Fitting an antibody to ribosomal protein uL24

How does an antibody grip a surface where acids, bases and greasy side chains lie close together? That is the problem posed by large ribosomal subunit protein uL24, from a candidate bacterial phylum. Burying a charge is costly without a partner, while nonpolar groups need a close fit. All structures and binding effects here are computed, not measured.

The target: MRSNKIKTKKLKFHIKKNDLVEVITGEEKERRGRVLEIISEKTMAIVEGINLVKKHQRARSQTKPSGIVTVPAPIHVSNLVLICPKCGKKAKVRMERIENKRVRICRKCGESIE

The starting antibody Fv: VH: QVQLVQSGPEVKKPGASVKVSCKASGYTFKKYFISWVRQAPGQGLEWLGWIYPRNGVTNYAQKFQGRVTMTTDTSTSTASMELRSLRSDDTAVYYCARESNLGADGSSSSFGFGFAPWGQGTLVTVSS VL: DIQMTQSPVSLSASVGDRVTITCRASQSGIWKYNWYQQKPGRAPKLLIYYAGKSQTGGPSRFSGRGSETEFSLTISSLQPEDFATYYCQQSSWQLWTFGQGTKLEIK

This is the structural model for those sequences.
Amino acid sequence: MRSNKIKTKKLKFHIKKNDLVEVITGEEKERRGRVLEIISEKTMAIVEGINLVKKHQRARSQTKPSGIVTVPAPIHVSNLVLICPKCGKKAKVRMERIENKRVRICRKCGESIE
Amino acid sequence: QVQLVQSGPEVKKPGASVKVSCKASGYTFKKYFISWVRQAPGQGLEWLGWIYPRNGVTNYAQKFQGRVTMTTDTSTSTASMELRSLRSDDTAVYYCARESNLGADGSSSSFGFGFAPWGQGTLVTVSS
Amino acid sequence: DIQMTQSPVSLSASVGDRVTITCRASQSGIWKYNWYQQKPGRAPKLLIYYAGKSQTGGPSRFSGRGSETEFSLTISSLQPEDFATYYCQQSSWQLWTFGQGTKLEIK
Repeated sequence: MRSNKIKTKKLKFHIKKNDLVEVITGEEKERRGRVLEIISEKTMAIVEGINLVKKHQRARSQTKPSGIVTVPAPIHVSNLVLICPKCGKKAKVRMERIENKRVRICRKCGESIE
Repeated sequence: QVQLVQSGPEVKKPGASVKVSCKASGYTFKKYFISWVRQAPGQGLEWLGWIYPRNGVTNYAQKFQGRVTMTTDTSTSTASMELRSLRSDDTAVYYCARESNLGADGSSSSFGFGFAPWGQGTLVTVSS
Repeated sequence: DIQMTQSPVSLSASVGDRVTITCRASQSGIWKYNWYQQKPGRAPKLLIYYAGKSQTGGPSRFSGRGSETEFSLTISSLQPEDFATYYCQQSSWQLWTFGQGTKLEIK
């Protein structure tokens, strides 16, 4: 069975680059980090300090030693919750149209979120 | 009470290595990143790298890549930093510091929220 | 790597003055920044975190502001105990960077 179910067609999510998010499931539950990248077609995000994996760098010149390179692996956005930058709480958002563009509004404090 | 206690001062010759240890208490050791920061006499703060005790993952500042190794021992709640091929300009006070738990709620560990607490510092002197 | 540039490098001010220290980052779009106070012979102390939040129980006269690439620490009414060196800090791609420091002398 393919992964072309309703979930894979959901392109509406409110987490953006530079948002502070918290992991809600798994080993890193309750850790927070800033979103570094959104991978929209896969509904995934790369989050600073989250889902870090060691990657042994391949051979380099003799003058520059090989080392462990740390990279954040993608995490599905369903495992993340937004932390409102205004009130600091875990919050869902609603979308409003304000004059020129859609704006995220924190459901907890009512403030706009860029 | 959260505390980081570092090993005592070291005097080394150029070309040697030094290992500074940092014993943590009062919190769940493997939950928080530990960073190492140094300060040469009269100079500013310089970050060397961090280690995540949960799985041993490290990230080093480019300047120290190849000369520094950070490790942890979760059974003793101890972080260690080894700096090799010492030079006179490695003379500094070396600090361990834990990532703060002052996330937006004040209850979660968070990358990017600074360092608290800090160890008391370890003076490493490199002289001929 | 991110570069952090603080200004001024040093400054002198009188008790009661309002002072502002600025830090400029080479990378934009980050609202989280931290400020530390360090007195001679002591480890740094975290004052301001997460886009200007004060550490719980810290003096209210310290405030942080900024967005994008420019961040400031303001002391609204300078006290004698504020003589210290101040450092800004931020992270990007799992790397931490400190500013070069600002020495605050009280006259």

Numbering runs sequentially along each chain. Antibody residues carry VH or VL, and unprefixed residues belong to the target. Initially, VH E99 pairs with R31, VH F111 hydrogen-bonds backbone to backbone with R32, and CDR-H2 covers L52 and T70. Each design is compared with the best so far, the working design.

With VH K31N, VL W31I and VL Y50I, would the antibody be predicted to hold on more firmly? No, far less firmly. Originally, VH K31 in CDR-H1 makes a backbone hydrogen bond to R31, VL W31 grazes N18 and VL Y50 rests against L20. The variant has no reliable pose, so the contacts cannot identify a culprit.

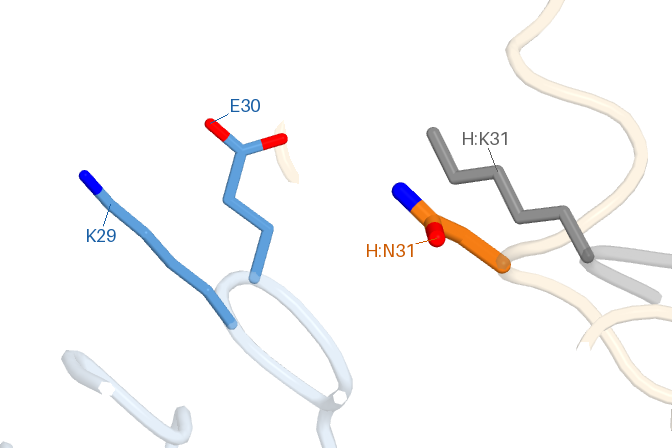
VH K31N near K29 and E30, with old side chains gray, new ones orange and target residues blue in all close-ups. The close-ups each come from a single predicted structure, whose polar contacts are dashed; a bond that most other predictions lack is treated as absent in the text.

Is a design with VH K31W and VH F113L worse in predicted binding? Yes, far worse. A bulky ring replaces the lysine, and the CDR-H3 phenylalanine touching L20 shrinks. Again, no dependable pose explains the loss.

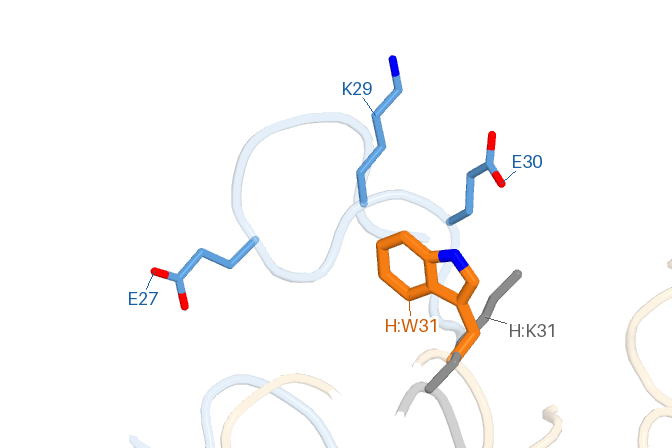
VH K31W near E27, K29 and E30.

Can VH K31W with VH S110D be regarded as beneficial? No, the pair is predicted to be highly detrimental. The aspartate replaces a CDR-H3 serine that skims R32, and the pose is uncertain. These designs all remove VH K31, suggesting that lysine suits the acidic neighborhood, though it is never changed alone.

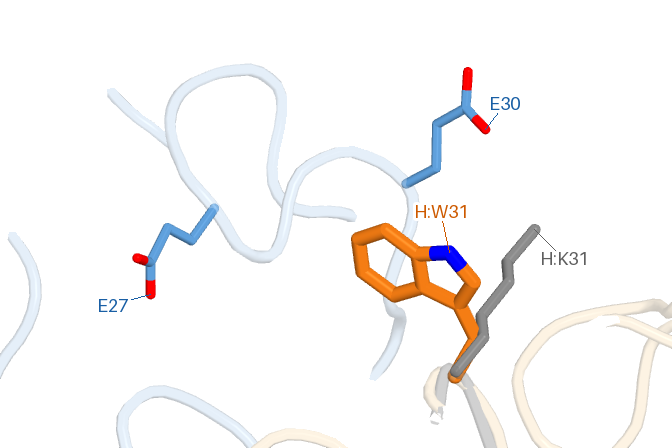
VH K31W near E27 and E30, with the variant laid onto the earlier pose.

Would VH R54T and VH V57L in CDR-H2 give a firmer modelled hold? Yes, firmer. The pose shifts, and threonine settles against E27, which arginine only brushed. Valine touched just T70, whereas the longer leucine also reaches L52 and K54. That wider nonpolar coverage plausibly helps, although neither substitution is isolated. This becomes the working design.

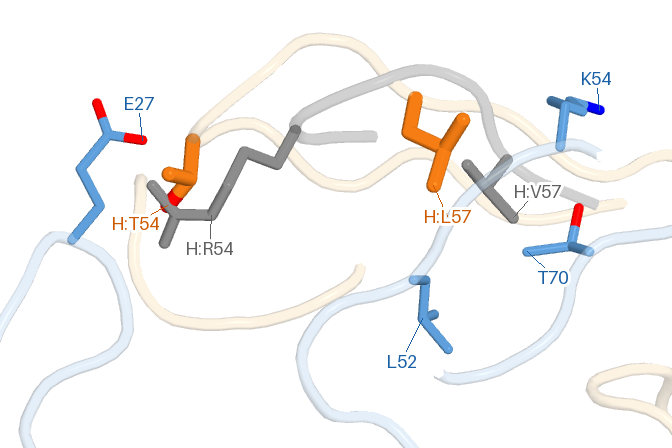
VH V57L and VH R54T with E27, L52, K54 and T70.

Is the VL K32N variant predicted to bind worse? Yes, much worse. This CDR-L1 lysine forms a salt bridge with E48 in the working design, but asparagine finds no lasting partner, perhaps because it is too short. The pose moves, and VH K31 loses a salt bridge to E30.

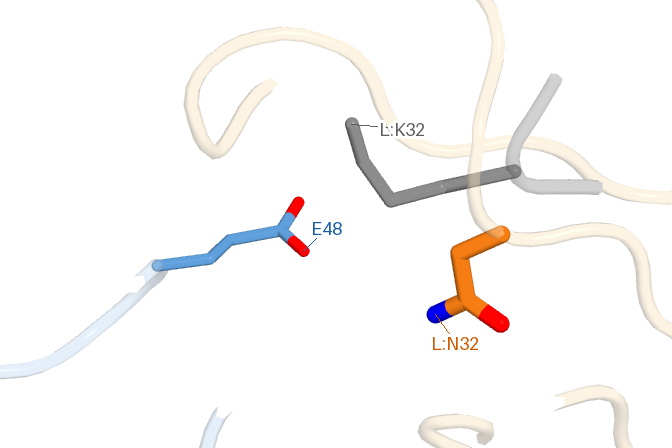
VL K32N with E48.

Do VH F113L and VL K32R benefit predicted binding? No, together they are inconsequential. Arginine preserves the E48 salt bridge but brings positive charge near R34. In the current pose, neither residue at VH 113 keeps steady contact.

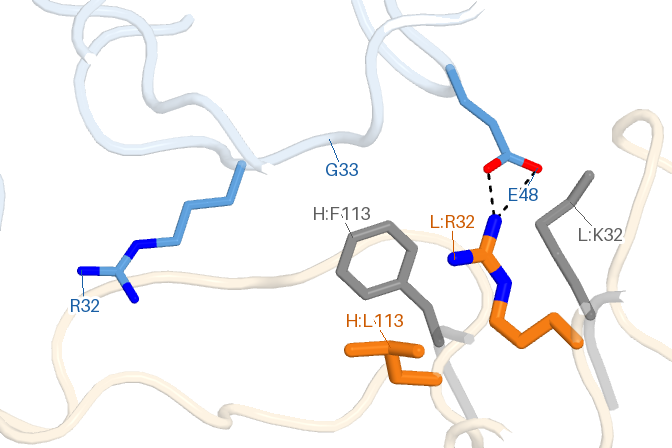
VL K32R and VH F113L with R32, G33 and E48.

With VH F33R, VH N59V and VL S91E, is a firmer grip expected? No, a weaker one. The CDR-H1 phenylalanine lies against R31 and L52. Arginine gains a hydrogen bond to the G49 backbone, but abandons L52 and puts like charge beside R31, a probable cost. Valine fits closer to T70 than asparagine did, while VL 91 still only grazes E48. The pose shifts, taking VH W50 off T70.

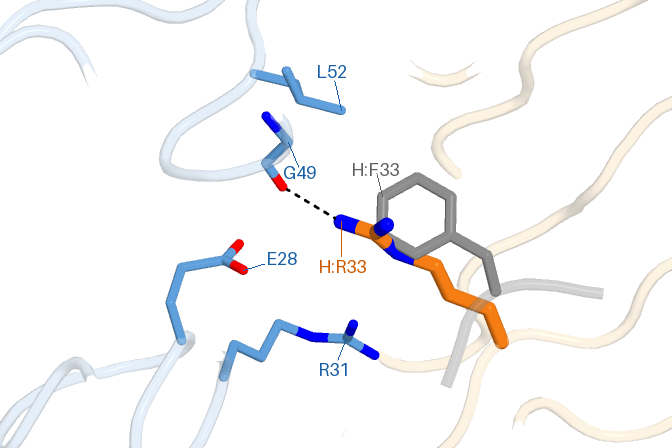
VH F33R with E28, R31, G49 and L52.

Is a design with VH Y52R and VH S108T predicted to bind worse? Yes, worse. In CDR-H3, threonine gains contact with R32. In CDR-H2, a tyrosine leaning on R31 becomes an arginine that pairs with E28 but crowds the positive charge of R31. Repulsion may outweigh the new salt bridge.

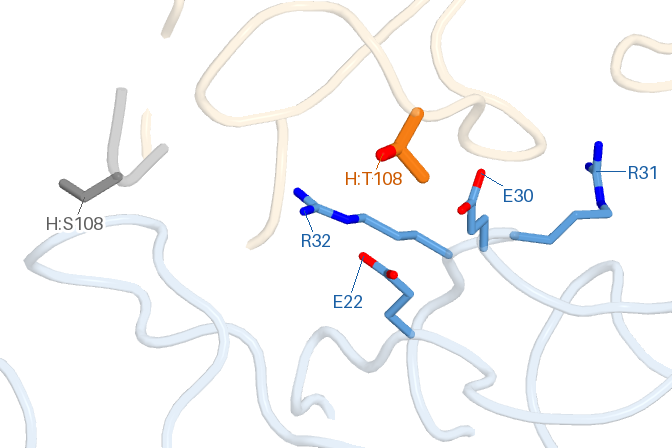
VH S108T near E22, E30, R31 and R32, with the old binder laid onto the new pose.

Can VH F33Y, VH T54R and VL K32Q be counted as beneficial? No, predicted binding is about the same. Tyrosine keeps the ring against R31 and L52 and hydrogen-bonds to the G49 backbone, while VH 54 still touches E27. Glutamine gives up the E48 salt bridge and rests against R34, so reach may matter more than charge at VL 32.

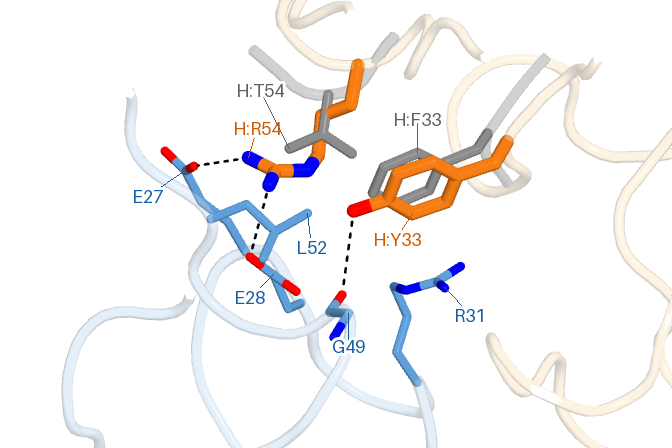
VH F33Y and VH T54R with E27, E28, R31, G49 and L52.

Would VH L57D and VH S107G tighten the modelled hold? No, they loosen it greatly, leaving no trustworthy pose. The CDR-H3 serine had no steady contact, whereas the leucine covered L52, K54 and T70. Aspartate is probably a poor replacement on that patch, though glycine could also make its loop floppier.

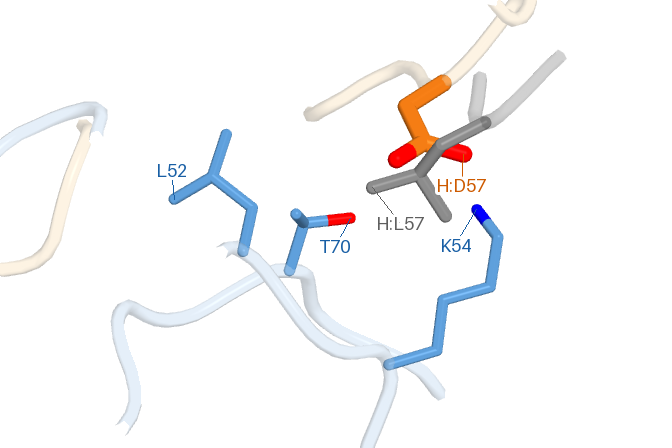
VH L57D with L52, K54 and T70.

Is VH F113L alone worse in predicted binding? No, the two designs are comparable. The pose shifts, but neither side chain steadily touches the target, so the ring appears dispensable in this background.

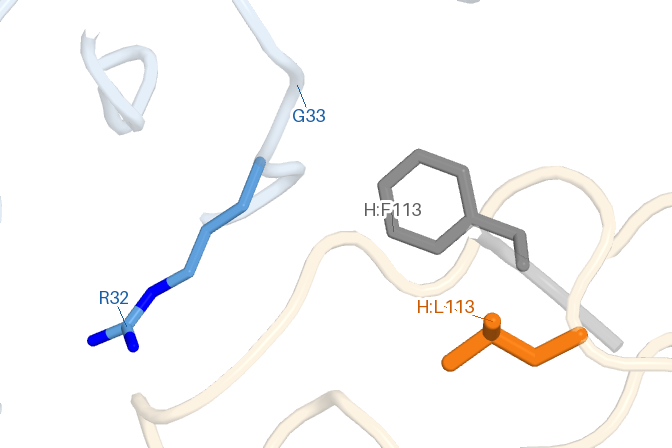
VH F113L near R32 and G33.

Are VH T54R, VH S109P and VL K32Q beneficial together? Yes, the prediction improves. Arginine hydrogen-bonds to the E27 backbone, and glutamine again trades E48 for R34. Where the CDR-H3 serine had no stable contact, proline lies against R31 and bonds backbone to backbone with R32. Its rigid ring may steady the loop. The other two substitutions gave no gain alongside VH F33Y, which points to proline without proving it. All three pass into the working design.

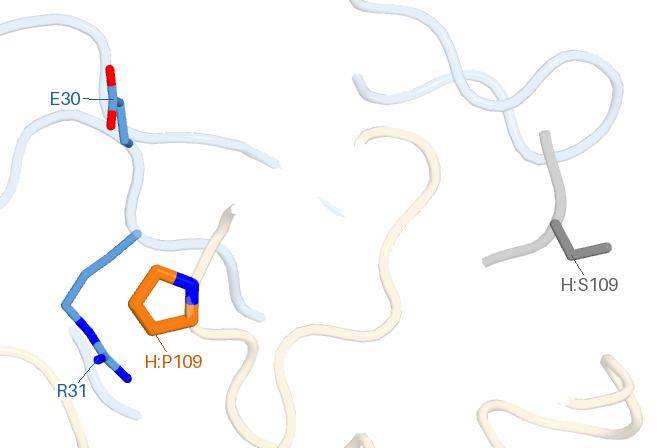
VH S109P near E30 and R31, with the old binder laid onto the new pose.

With VH N59E, is the antibody expected to hold more firmly? No, about as firmly as before. In CDR-H2, asparagine hydrogen-bonds to the T70 backbone, and glutamate also bonds to T70, apparently an even exchange.

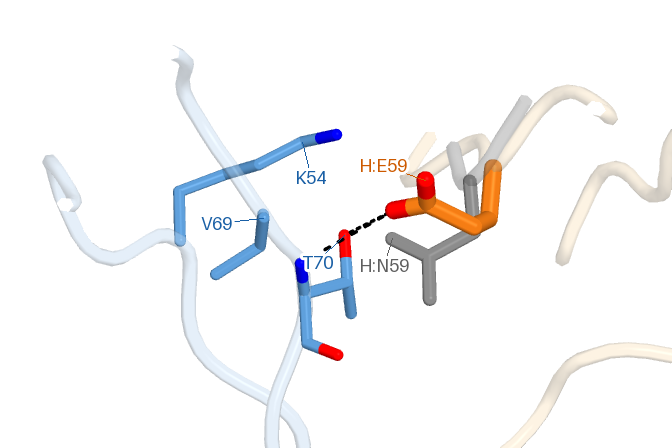
VH N59E with K54, V69 and T70.

Is a design with VH E99R and VL S91H worse in modelled binding? Yes, worse. In CDR-L3, histidine keeps serine's hydrogen bond to E48 and adds close contact. The charge reversal in CDR-H3 swaps a salt bridge with R31 for one with E48. The pose moves and CDR-H2 loses hydrogen bonds to E27 and T70, suggesting that the original pairing helps align the antibody.

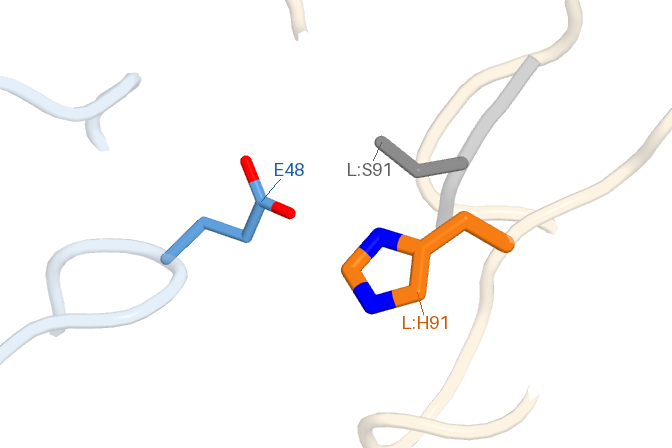
VL S91H with E48.

Can VL Q94M be regarded as beneficial? Yes, it improves predicted binding. This CDR-L3 glutamine touches E48, L52 and P72 and hydrogen-bonds to the G49 backbone. Methionine loses that bond, but nestles against all these residues and bonds to E48 through its own backbone. A flexible nonpolar chain likely suits L52 and P72 better than an amide. The working design takes up this substitution.

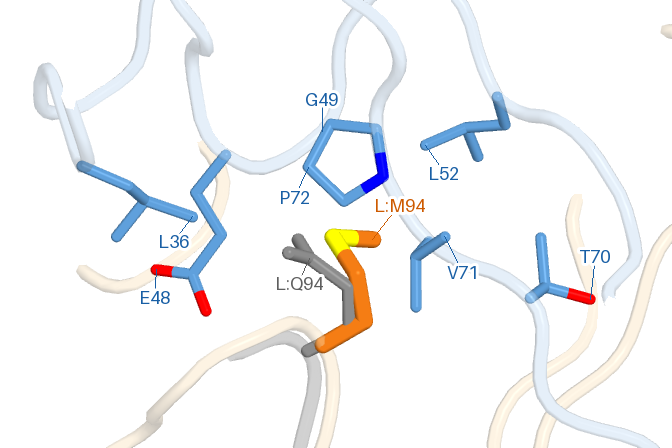
VL Q94M among L36, E48, G49, L52, T70, V71 and P72.

Would VH F111R and VL S92N produce a firmer predicted grip? No, a far weaker one. The CDR-H3 phenylalanine lies over E48 and G49, with its backbone bonded to R32. In the shifted pose, arginine merely skims residues around L20, R34 and P85, and VH P109 also loses its R32 bond. VL 92 goes from grazing E48 to bonding with the T63 backbone. Losing the ring may unseat CDR-H3.

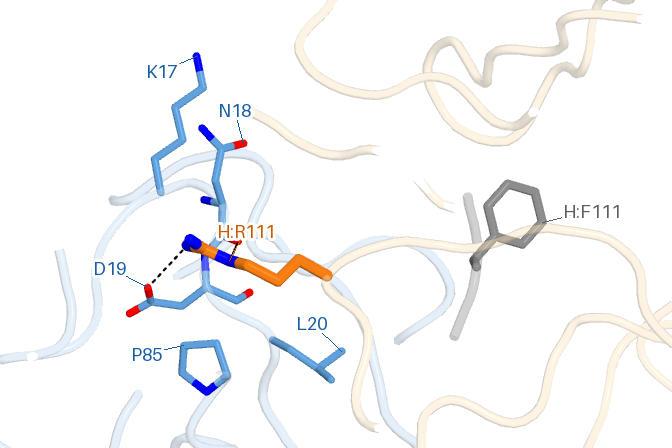
VH F111R near K17, N18, D19, L20 and P85, with the old binder laid onto the new pose.

Is a design with VH Y52I, VH N59K and VH F111N predicted to bind worse? Yes, far worse. Isoleucine sits closer to L52 than tyrosine did, but lysine loses the T70 hydrogen bond and asparagine makes no steady contact. The pose changes, breaking the salt bridge from VH E99 to R31. Losing VH F111 is again a suspect, though not an isolated one.

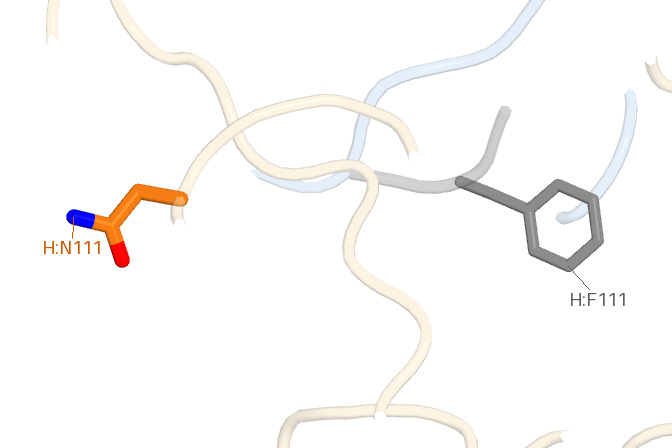
VH F111N, with the old binder laid onto the new pose and no target residue near enough to draw.

The best design overall is the one that gains VL Q94M. It also carries VH V57L, VH S109P and VL K32Q, with VH 54 back to arginine. Its predicted binding is far better than the start's, and its interface is modelled with confidence.

Its sequence: VH: QVQLVQSGPEVKKPGASVKVSCKASGYTFKKYFISWVRQAPGQGLEWLGWIYPRNGLTNYAQKFQGRVTMTTDTSTSTASMELRSLRSDDTAVYYCARESNLGADGSSPSFGFGFAPWGQGTLVTVSS VL: DIQMTQSPVSLSASVGDRVTITCRASQSGIWQYNWYQQKPGRAPKLLIYYAGKSQTGGPSRFSGRGSETEFSLTISSLQPEDFATYYCQQSSWMLWTFGQGTKLEIK

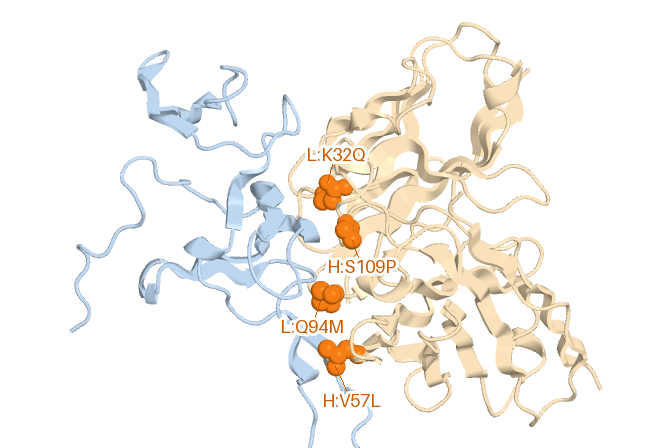
The final complex, with the target pale blue, the binder pale orange and side chains that differ from the start as orange spheres.

What does this target want? Around R31 and R32, the predictions favor an acid at VH 99, an aromatic ring at VH 33 and backbone hydrogen bonds from VH K31, VH P109 and VH F111, whose ring covers E48 and G49. Across L52, T70 and P72, they favor nonpolar side chains with reach, namely VH L57 and VL M94, beside a hydrogen-bonding residue at VH 59. VL 32 appears to need enough length to meet E48 or R34.

The predictions disfavor asparagine at VL 32. On evidence from combined substitutions, they also disfavor extra positive charge beside R31, aspartate at VH 57, and replacing VH K31, VH E99 or VH F111.